Reading side-chain swaps in a minibinder against a Wolbachia toxin

The target is a putative addiction module toxin from an unclassified Wolbachia, possibly just one domain of it. The binder is a helical miniprotein of 68 residues.

Target sequence: MEPKEYKIKFLESVDKKDLPRIPKKERETIKKAIAERLKTDPANRGEALRYGLKGYRRLKVGKCRVVYQINVIQYLVTVVSIKYRKDVYKKKIKSV

Starting binder: QSDIEYMIEALLDMAKKNGNITESEIRELVYKFVKEFIKDIGDEDEFDFFFDVMLNIALDELKKRAQQ

Predicted starting complex, target first:
């Protein structure tokens, strides 16, 4: 039995607002990693969001927190947010 | 789901009343919405994260509905 593969879509605001805040070298790597993690069985990846966003999940991919929405009828995953984790910045400022 | 839909309807009502809606107005309403519905978040980083998620959803939904 082969797992069904989902099509991965990124919101325009992710492409235009979120990704430009990530170093250019990491952008393709992160998008590729997201697609690879979510193309099969996306409902069992990451964790559900606590605050009532039905159908949304959160996943860590590299240095980023990623939020995605699943449409099981259309076999579509929509990535709605990609944010850098601040702990990389905090570690750089203070090592104690 | 109904919380996100409620927020989007409020934004659409503002846009209809004024003929458009600025990004600043969208951010303000989203901020108010998240603050009001997620009061028990003690972690500022989690609040900022959730706010940014909701903002992305709101911006894309408003653009989609403006093209109708």
């Amino acid at each position: 039995m082969e797992p069904k593969e989902y099509k991965i879509k990124f919101l325009e605001s992710v492409d235009k607002k979120d990704l430009p805040r990530i170093p250019k070298k990491e952008r393709e790597t992160i998008k590729k990693a997201i697609a690879e993690r979510l193309k099969t069985d996306p409902a069992n990846r990451g964790e559900a969001l606590r605050y009532g966003l039905k159908g949304y999940r959160r996943l860590k991919v590299g240095k980023c927190r990623v939020v995605y929405q699943i449409n099981v009828i259309q076999y579509l995953v929509t990535v709605v947010s990609i944010k850098y984790r601040k702990d990389v910045y905090k570690k750089k400022i203070k090592s104690v | 789901q109904s919380d996100i839909e409620y927020m989007i309807e409020a934004l659409l009502d503002m846009a209809k009343k004024n003929g458009n809606i600025t990004e600043s107005e969208i951010r303000e309403l989203v901020y108010k919405f998240v603050k009001e519905f997620i009061k028990d978040i003690g972690d500022e980083d989690e609040f900022d994260f959730f706010f940014d998620v909701m903002l992305n959803i709101a911006l894309d939904e408003l653009k989609k509905r403006a093209q109708q």

The site spans a target loop (Leu49 to Leu53), a strand surface carrying Tyr56, Val67, Val80 and the basic Arg58, Arg65 and Lys83, and a helix bearing Glu12, Ser13, Lys17 and Asp18. The binder meets it mostly with its third helix. All structures and binding effects here are computed, and none is measured. Each round is compared with the baseline, meaning the best design so far.

Round 1 is F50Y/L62V, and in its presence predicted binding appears enhanced. The binder's Phe50 rests on the target's Tyr51 and Leu53. Tyrosine keeps that packing, extends it to Leu49 and Arg50, and hydrogen bonds to the Arg50 backbone. Binder position 62 makes no lasting contact either way, so the new hydroxyl is the likelier cause, though it isn't tested alone. This becomes the baseline.

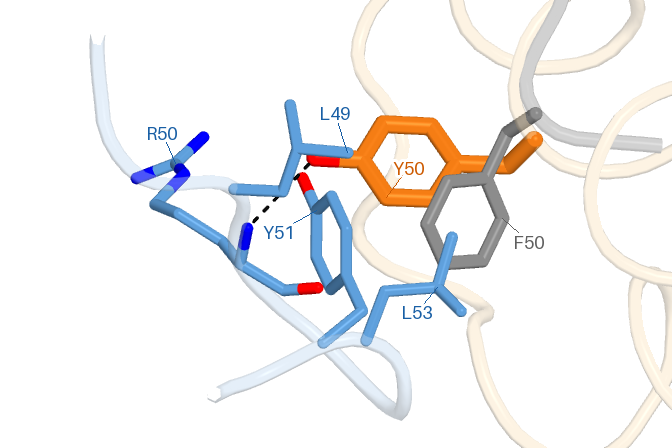
F50Y beside target Leu49, Arg50, Tyr51 and Leu53, with the old side chain gray, the new one orange and target residues blue. Dashes in these pictures mark polar contacts in a single prediction; a bond that most other predictions lack is treated as absent in the text.

Round 2 brings Q1H/I41F/V53P, which is a neutral change for modelled binding. Proline at binder position 53 keeps valine's contacts with the target's Leu53 and Val67 and adds Val80 and Ser81. Meanwhile, Phe41 loses the contact Ile41 has with target Tyr51, and position 1 stays off the interface. Gains and losses may cancel, and the baseline stands.

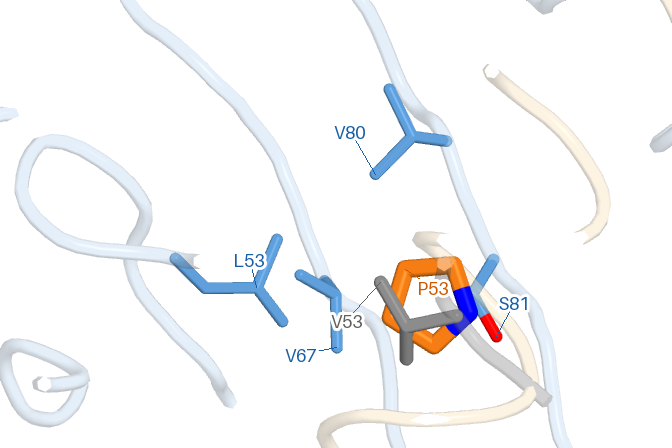
V53P among target Leu53, Val67, Val80 and Ser81.

With I41V/D48E in round 3, predicted binding holds. The binder's smaller Val41 still reaches target Tyr51, while the longer acid at 48 only grazes target Lys83. The interface hardly changes, and neither swap is kept.

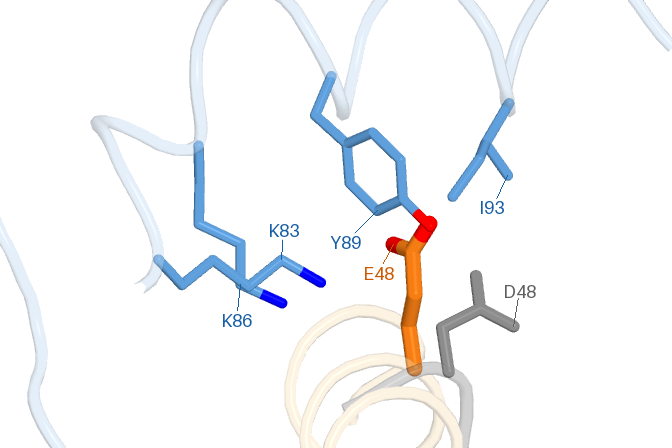
D48E with target Lys83, Lys86, Tyr89 and Ile93.

Under round 4's D48E/F49P/Y50T, the interaction is expected to be disfavoured. The binder's Phe49 lies across the target's Leu49, Arg58, Arg65 and Val67, and proline gives all of that up. Thr50 retains only target Leu53, losing the backbone hydrogen bond, and Glu48 makes no stable contact. Removing two neighbouring rings probably leaves too much surface uncovered, and proline may also strain the helix. The variant is dropped.

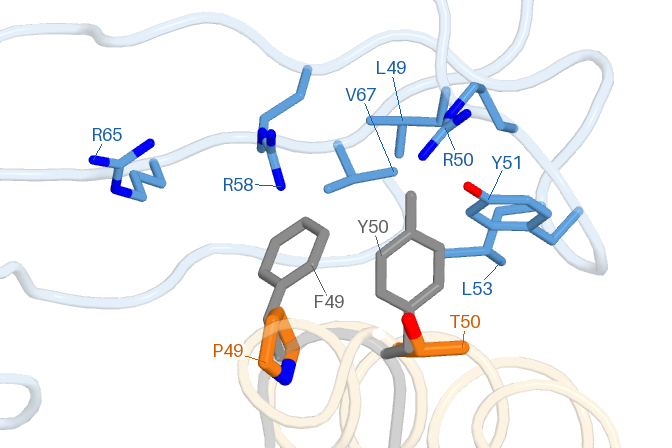
F49P and Y50T against target Leu49, Arg50, Tyr51, Leu53, Arg58, Arg65 and Val67.

Round 5 is G42L/V53A, and here the pair raises predicted binding. Leucine gives binder loop position 42 a side chain that packs on target Tyr51. Ala53 touches the same target residues as valine, Leu53 and Val67, with less bulk, and the binder's Phe49 regains a contact with target Lys83. The added packing, a closer fit or both could be responsible. Both swaps enter the baseline.

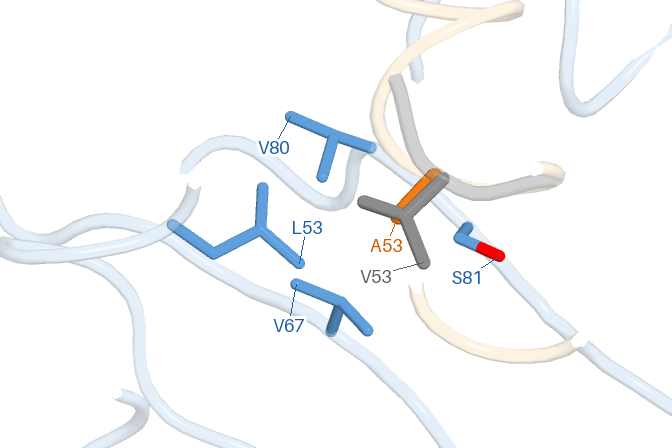
V53A facing target Leu53, Val67, Val80 and Ser81.

If we introduce D48E/Y50W in round 6, what we see in the model is looser binding. The binder's Trp50 covers the target loop from Leu49 to Leu53 but lacks tyrosine's hydrogen bond to the Arg50 backbone. Position 48 just brushes target Lys83 with either acid. Since D48E was part of a neutral pair earlier, tryptophan is the stronger suspect. The baseline stays.

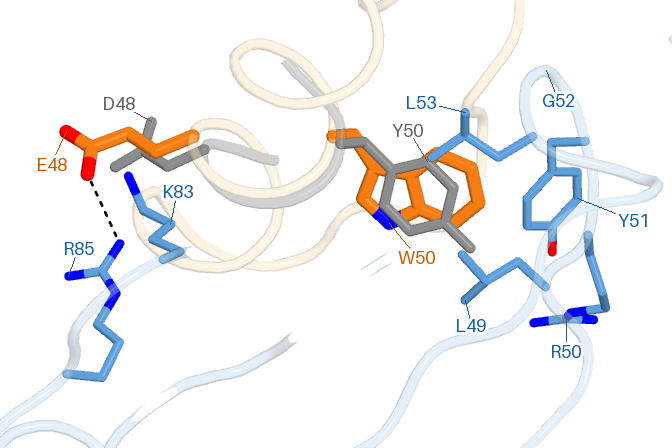
Y50W and D48E with target Leu49 to Leu53, Lys83 and Arg85.

In the presence of I57W/D60E, round 7, predicted binding appears greatly diminished. In the baseline, the binder's Ile57 sits on target Tyr56 and Val80, while Asp60 touches target Leu11 and lies near the like-charged Glu12. The variant has no reliable placement, so its contacts can't be read. Crowding by tryptophan is plausible, as is repulsion from the longer acid. Neither is kept.

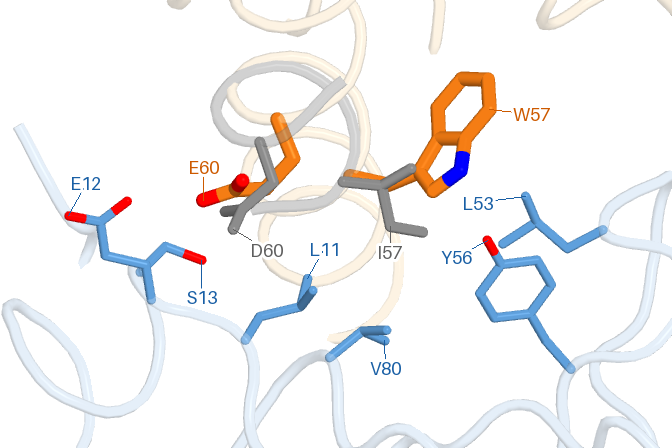
I57W and D60E with target Leu11, Glu12, Ser13, Leu53, Tyr56 and Val80.

Introduced in round 8, E46D/Y50W is a major setback for computed binding. The binder's Glu46 forms salt bridges with target Arg58 and Arg65, and aspartate, one carbon shorter, may struggle to reach them. Tyr50's hydroxyl goes at the same time. The model settles on no trustworthy arrangement, so these explanations remain guesses and the variant is discarded.

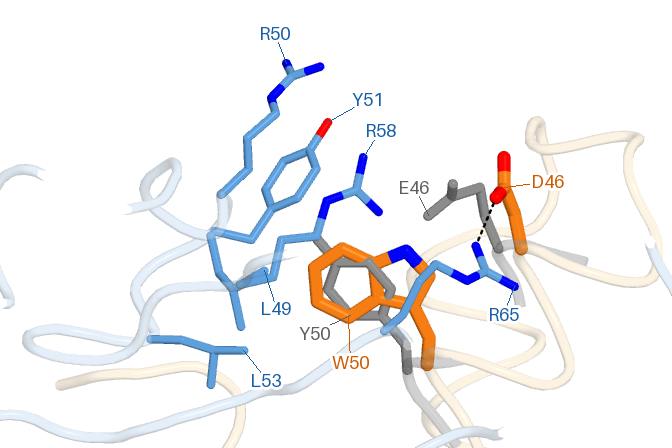
Y50W and E46D with target Leu49, Arg50, Tyr51, Leu53, Arg58 and Arg65.

With I4L/Y6K/Q67N in round 9, predicted binding improves. The binder's Ile4 only skims target Gly52 and Leu53, whereas leucine, branching farther from the backbone, packs on target Tyr56. Binder positions 6 and 67 stay clear of the target. Leu4 offers the visible explanation, although indirect effects from the others are possible. All three carry forward.

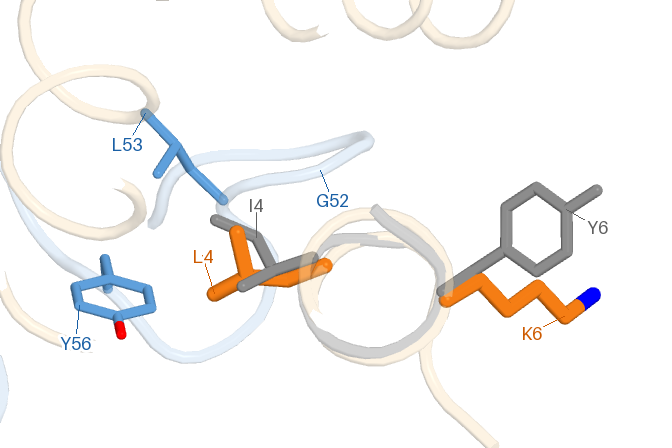
I4L and Y6K with target Gly52, Leu53 and Tyr56.

Under E23R/D40E/A53N, round 10, the interaction is predicted to be strongly disfavoured, and no dependable pose emerges. Asparagine puts a polar amide where the binder's Ala53 meets the target's nonpolar Leu53 and Val67, which could be costly to bury. Arg23 also puts a positive charge where glutamate grazed target Lys17. The binder's Asp40 had only a marginal contact with target Tyr51. The baseline is unchanged.

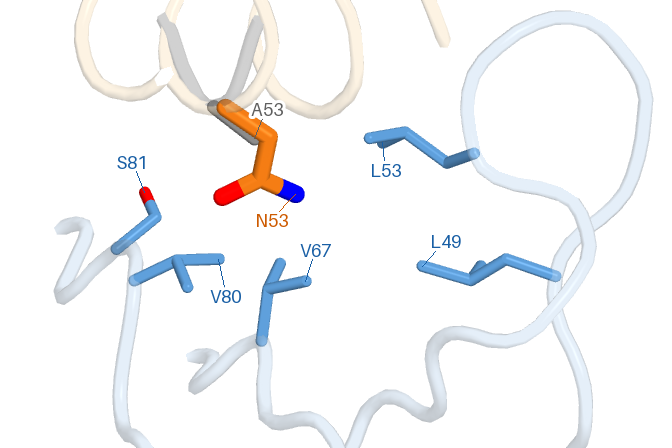
A53N laid onto the earlier design's pose, with target Leu49, Leu53, Val67, Val80 and Ser81.

Round 11 is D3L/I38L, and here the swaps raise modelled binding. The binder's Asp3 scarcely reaches target Gly52, while leucine packs against it. Glycine leaves the backbone exposed, so a nonpolar side chain can lie close. Leu38 keeps isoleucine's contact with target Tyr51, and the binder's Leu42, whose contact had faded, settles on that ring again. Better coverage of the loop is a reasonable reading, and this is the new baseline.

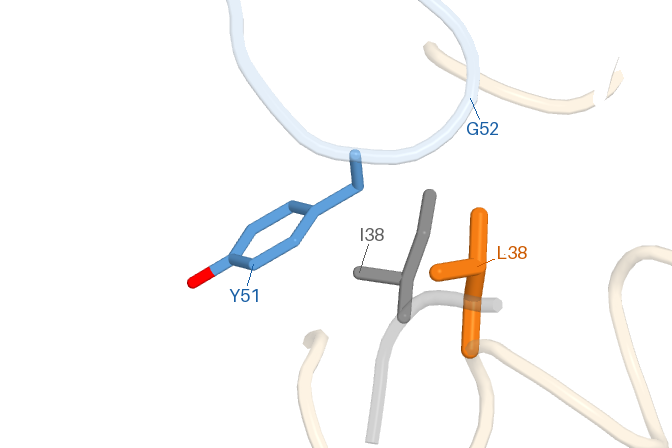
I38L beside target Tyr51 and Gly52.

If we introduce I57Y/L59E in round 12, the prediction is much looser binding. The binder's Glu59 replaces leucine's packing on target Lys17 with a salt bridge and adds a hydrogen bond to Ser13. However, Tyr57 hardly touches target Tyr56 and Val80, where isoleucine packed well. The binder's Leu42 and Tyr50 also lose target Tyr51, and Ala53 loses target Leu53. The ring may be levering the helix away, at a cost the polar contacts can't repay. Both swaps are dropped.

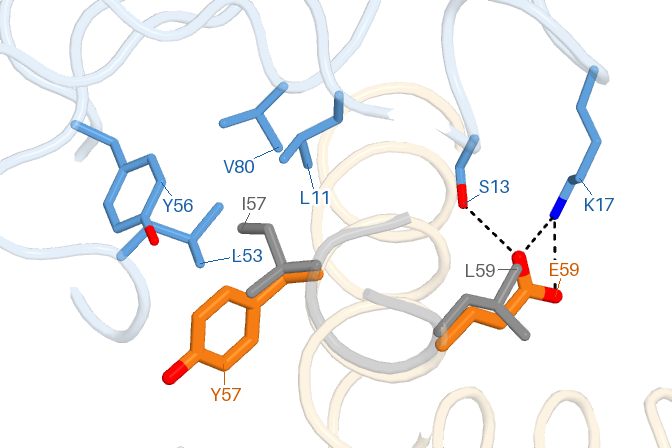
I57Y and L59E with target Leu11, Ser13, Lys17, Leu53, Tyr56 and Val80.

In the presence of round 13's D52Q/K63F, predicted binding appears unaffected. The binder's Gln52 trades salt bridges with target Arg21 and Lys83 for hydrogen bonds to Asp18, Ser81 and the Ile82 backbone, while still touching Lys83. Phe63 gives up lysine's bridge to target Glu12, but also removes a positive charge near target Lys16. These look like even trades, and the baseline stays.

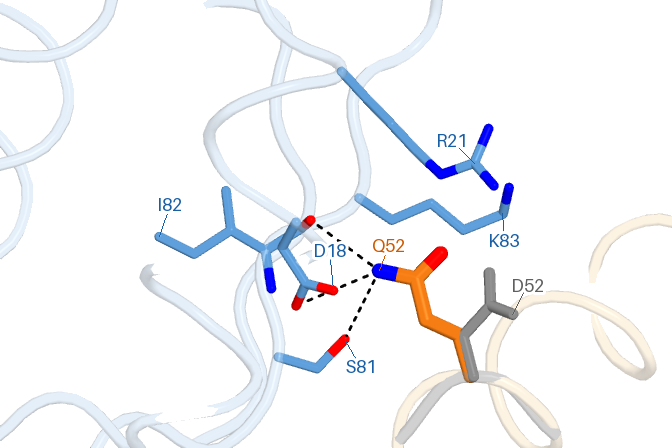
D52Q among target Asp18, Arg21, Ser81, Ile82 and Lys83.

Introduced in round 14, L29I/L59I/D60H is an improvement for predicted binding. The binder's His60 packs on target Leu11 as aspartate did, Ile59 only brushes target Ser13 and Lys17, and position 29 is off the interface. The contacts don't really explain the gain, though removing an acid near target Glu12 might help. All three join the baseline.

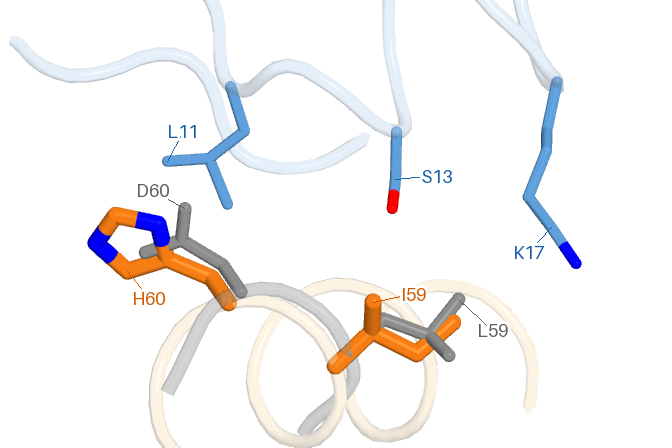
L59I and D60H with target Leu11, Ser13 and Lys17.

With E46W/Y50W/K63R in round 15, modelled binding worsens sharply. The binder's Trp46 finds target Tyr51 and Val96 but forfeits the salt bridges to Arg58 and Arg65. Trp50 does hydrogen bond to the target loop backbone here, yet the binder's Leu3 and Leu42 lose that loop. Arg63 loses the bridge to target Glu12, and Asp45 its bridge to target Arg65. Lost charge pairing and extra bulk probably both matter, and nothing is kept.

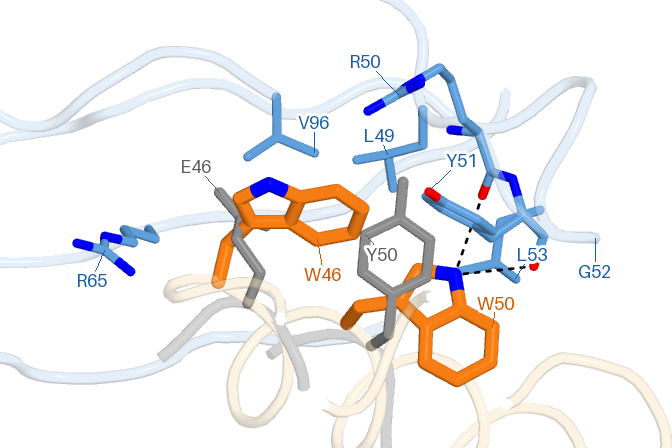
Y50W and E46W with target Leu49 to Leu53, Arg65 and Val96.

Under L4Y/Y50W, round 16, the interaction is expected to be heavily disfavoured. The binder's Tyr4 touches target Leu53 in place of Tyr56, and Trp50 packs on the loop without the backbone hydrogen bond. Binder Leu3, Asp45 and Phe49 lose target Gly52, Arg65 and Leu49, respectively. Two larger rings seem to unsettle the fit around the loop, so the baseline remains.

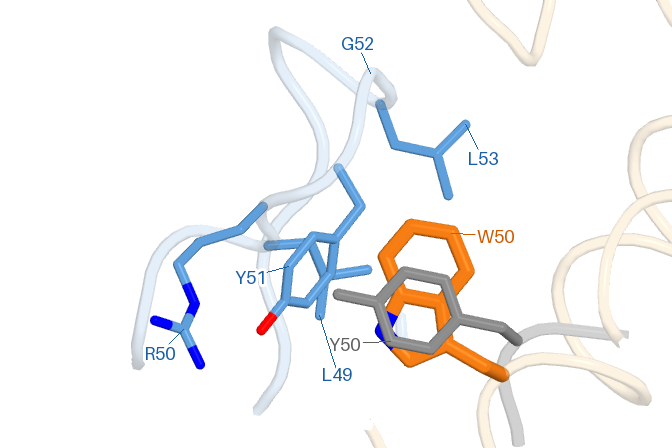
Y50W against target Leu49, Arg50, Tyr51, Gly52 and Leu53.

Round 17 is D48Y/N56L, and here the pair lowers predicted binding greatly, leaving no credible pose. The binder's Asn56 rests on target Ser13 and hydrogen bonds to Asp18 and the Val80 backbone. Leucine is similar in size but can't make those side-chain bonds. Asp48 only grazes target Lys83, so losing the amide is the more likely cause, though tyrosine could contribute. The variant is set aside.

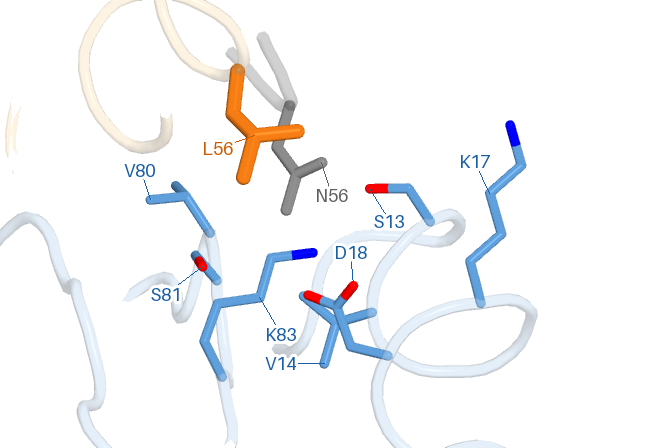
N56L among target Ser13, Val14, Lys17, Asp18, Val80, Ser81 and Lys83.

The best design overall comes from round 14. It has a confidently modelled interface and is predicted to bind far better than the start, carrying D3L/I4L/Y6K/L29I/I38L/G42L/F50Y/V53A/L59I/D60H/L62V/Q67N.

Final binder: QSLLEKMIEALLDMAKKNGNITESEIREIVYKFVKEFLKDILDEDEFDFYFDAMLNIAIHEVKKRANQ

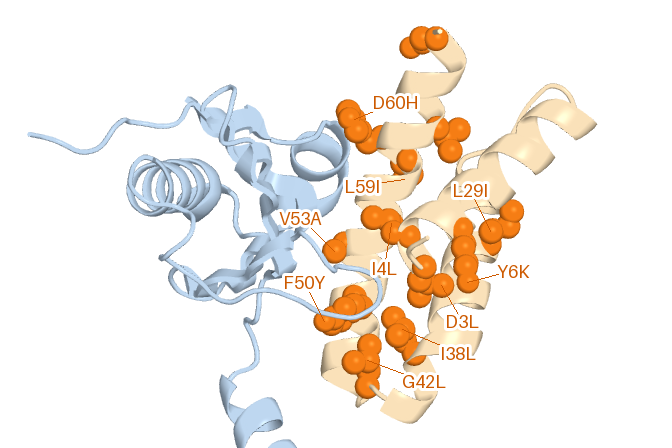
The final complex, with the target pale blue, the binder pale orange and side chains that differ from the start as orange spheres.

So what does this target want? Allowing that the swaps always came in groups, the predictions favour a third helix with Glu46 reaching the target's Arg58 and Arg65, Phe49 covering those arginines and Val67, and Tyr50 both packing on the target loop and bonding to its backbone. Further along the binder, they favour a small nonpolar residue at 53, the hydrogen-bonding amide of Asn56, and a compact aliphatic residue like Ile57 against target Tyr56 and Val80. Leucines at binder positions 3, 4, 38 and 42 surround the target's Tyr51, Gly52 and Tyr56, while positions 41, 52 and 63 appear more forgiving.

The modelled results argue against tryptophan at binder position 50, which appears only in poorer variants, even when it makes hydrogen bonds. They also discourage aromatic rings at 4 or 57, a polar group at 53, shortening or removing the acid at 46, stripping the rings from 49 and 50, and making 56 nonpolar. A new contact looks most useful when it leaves the neighbouring packing intact.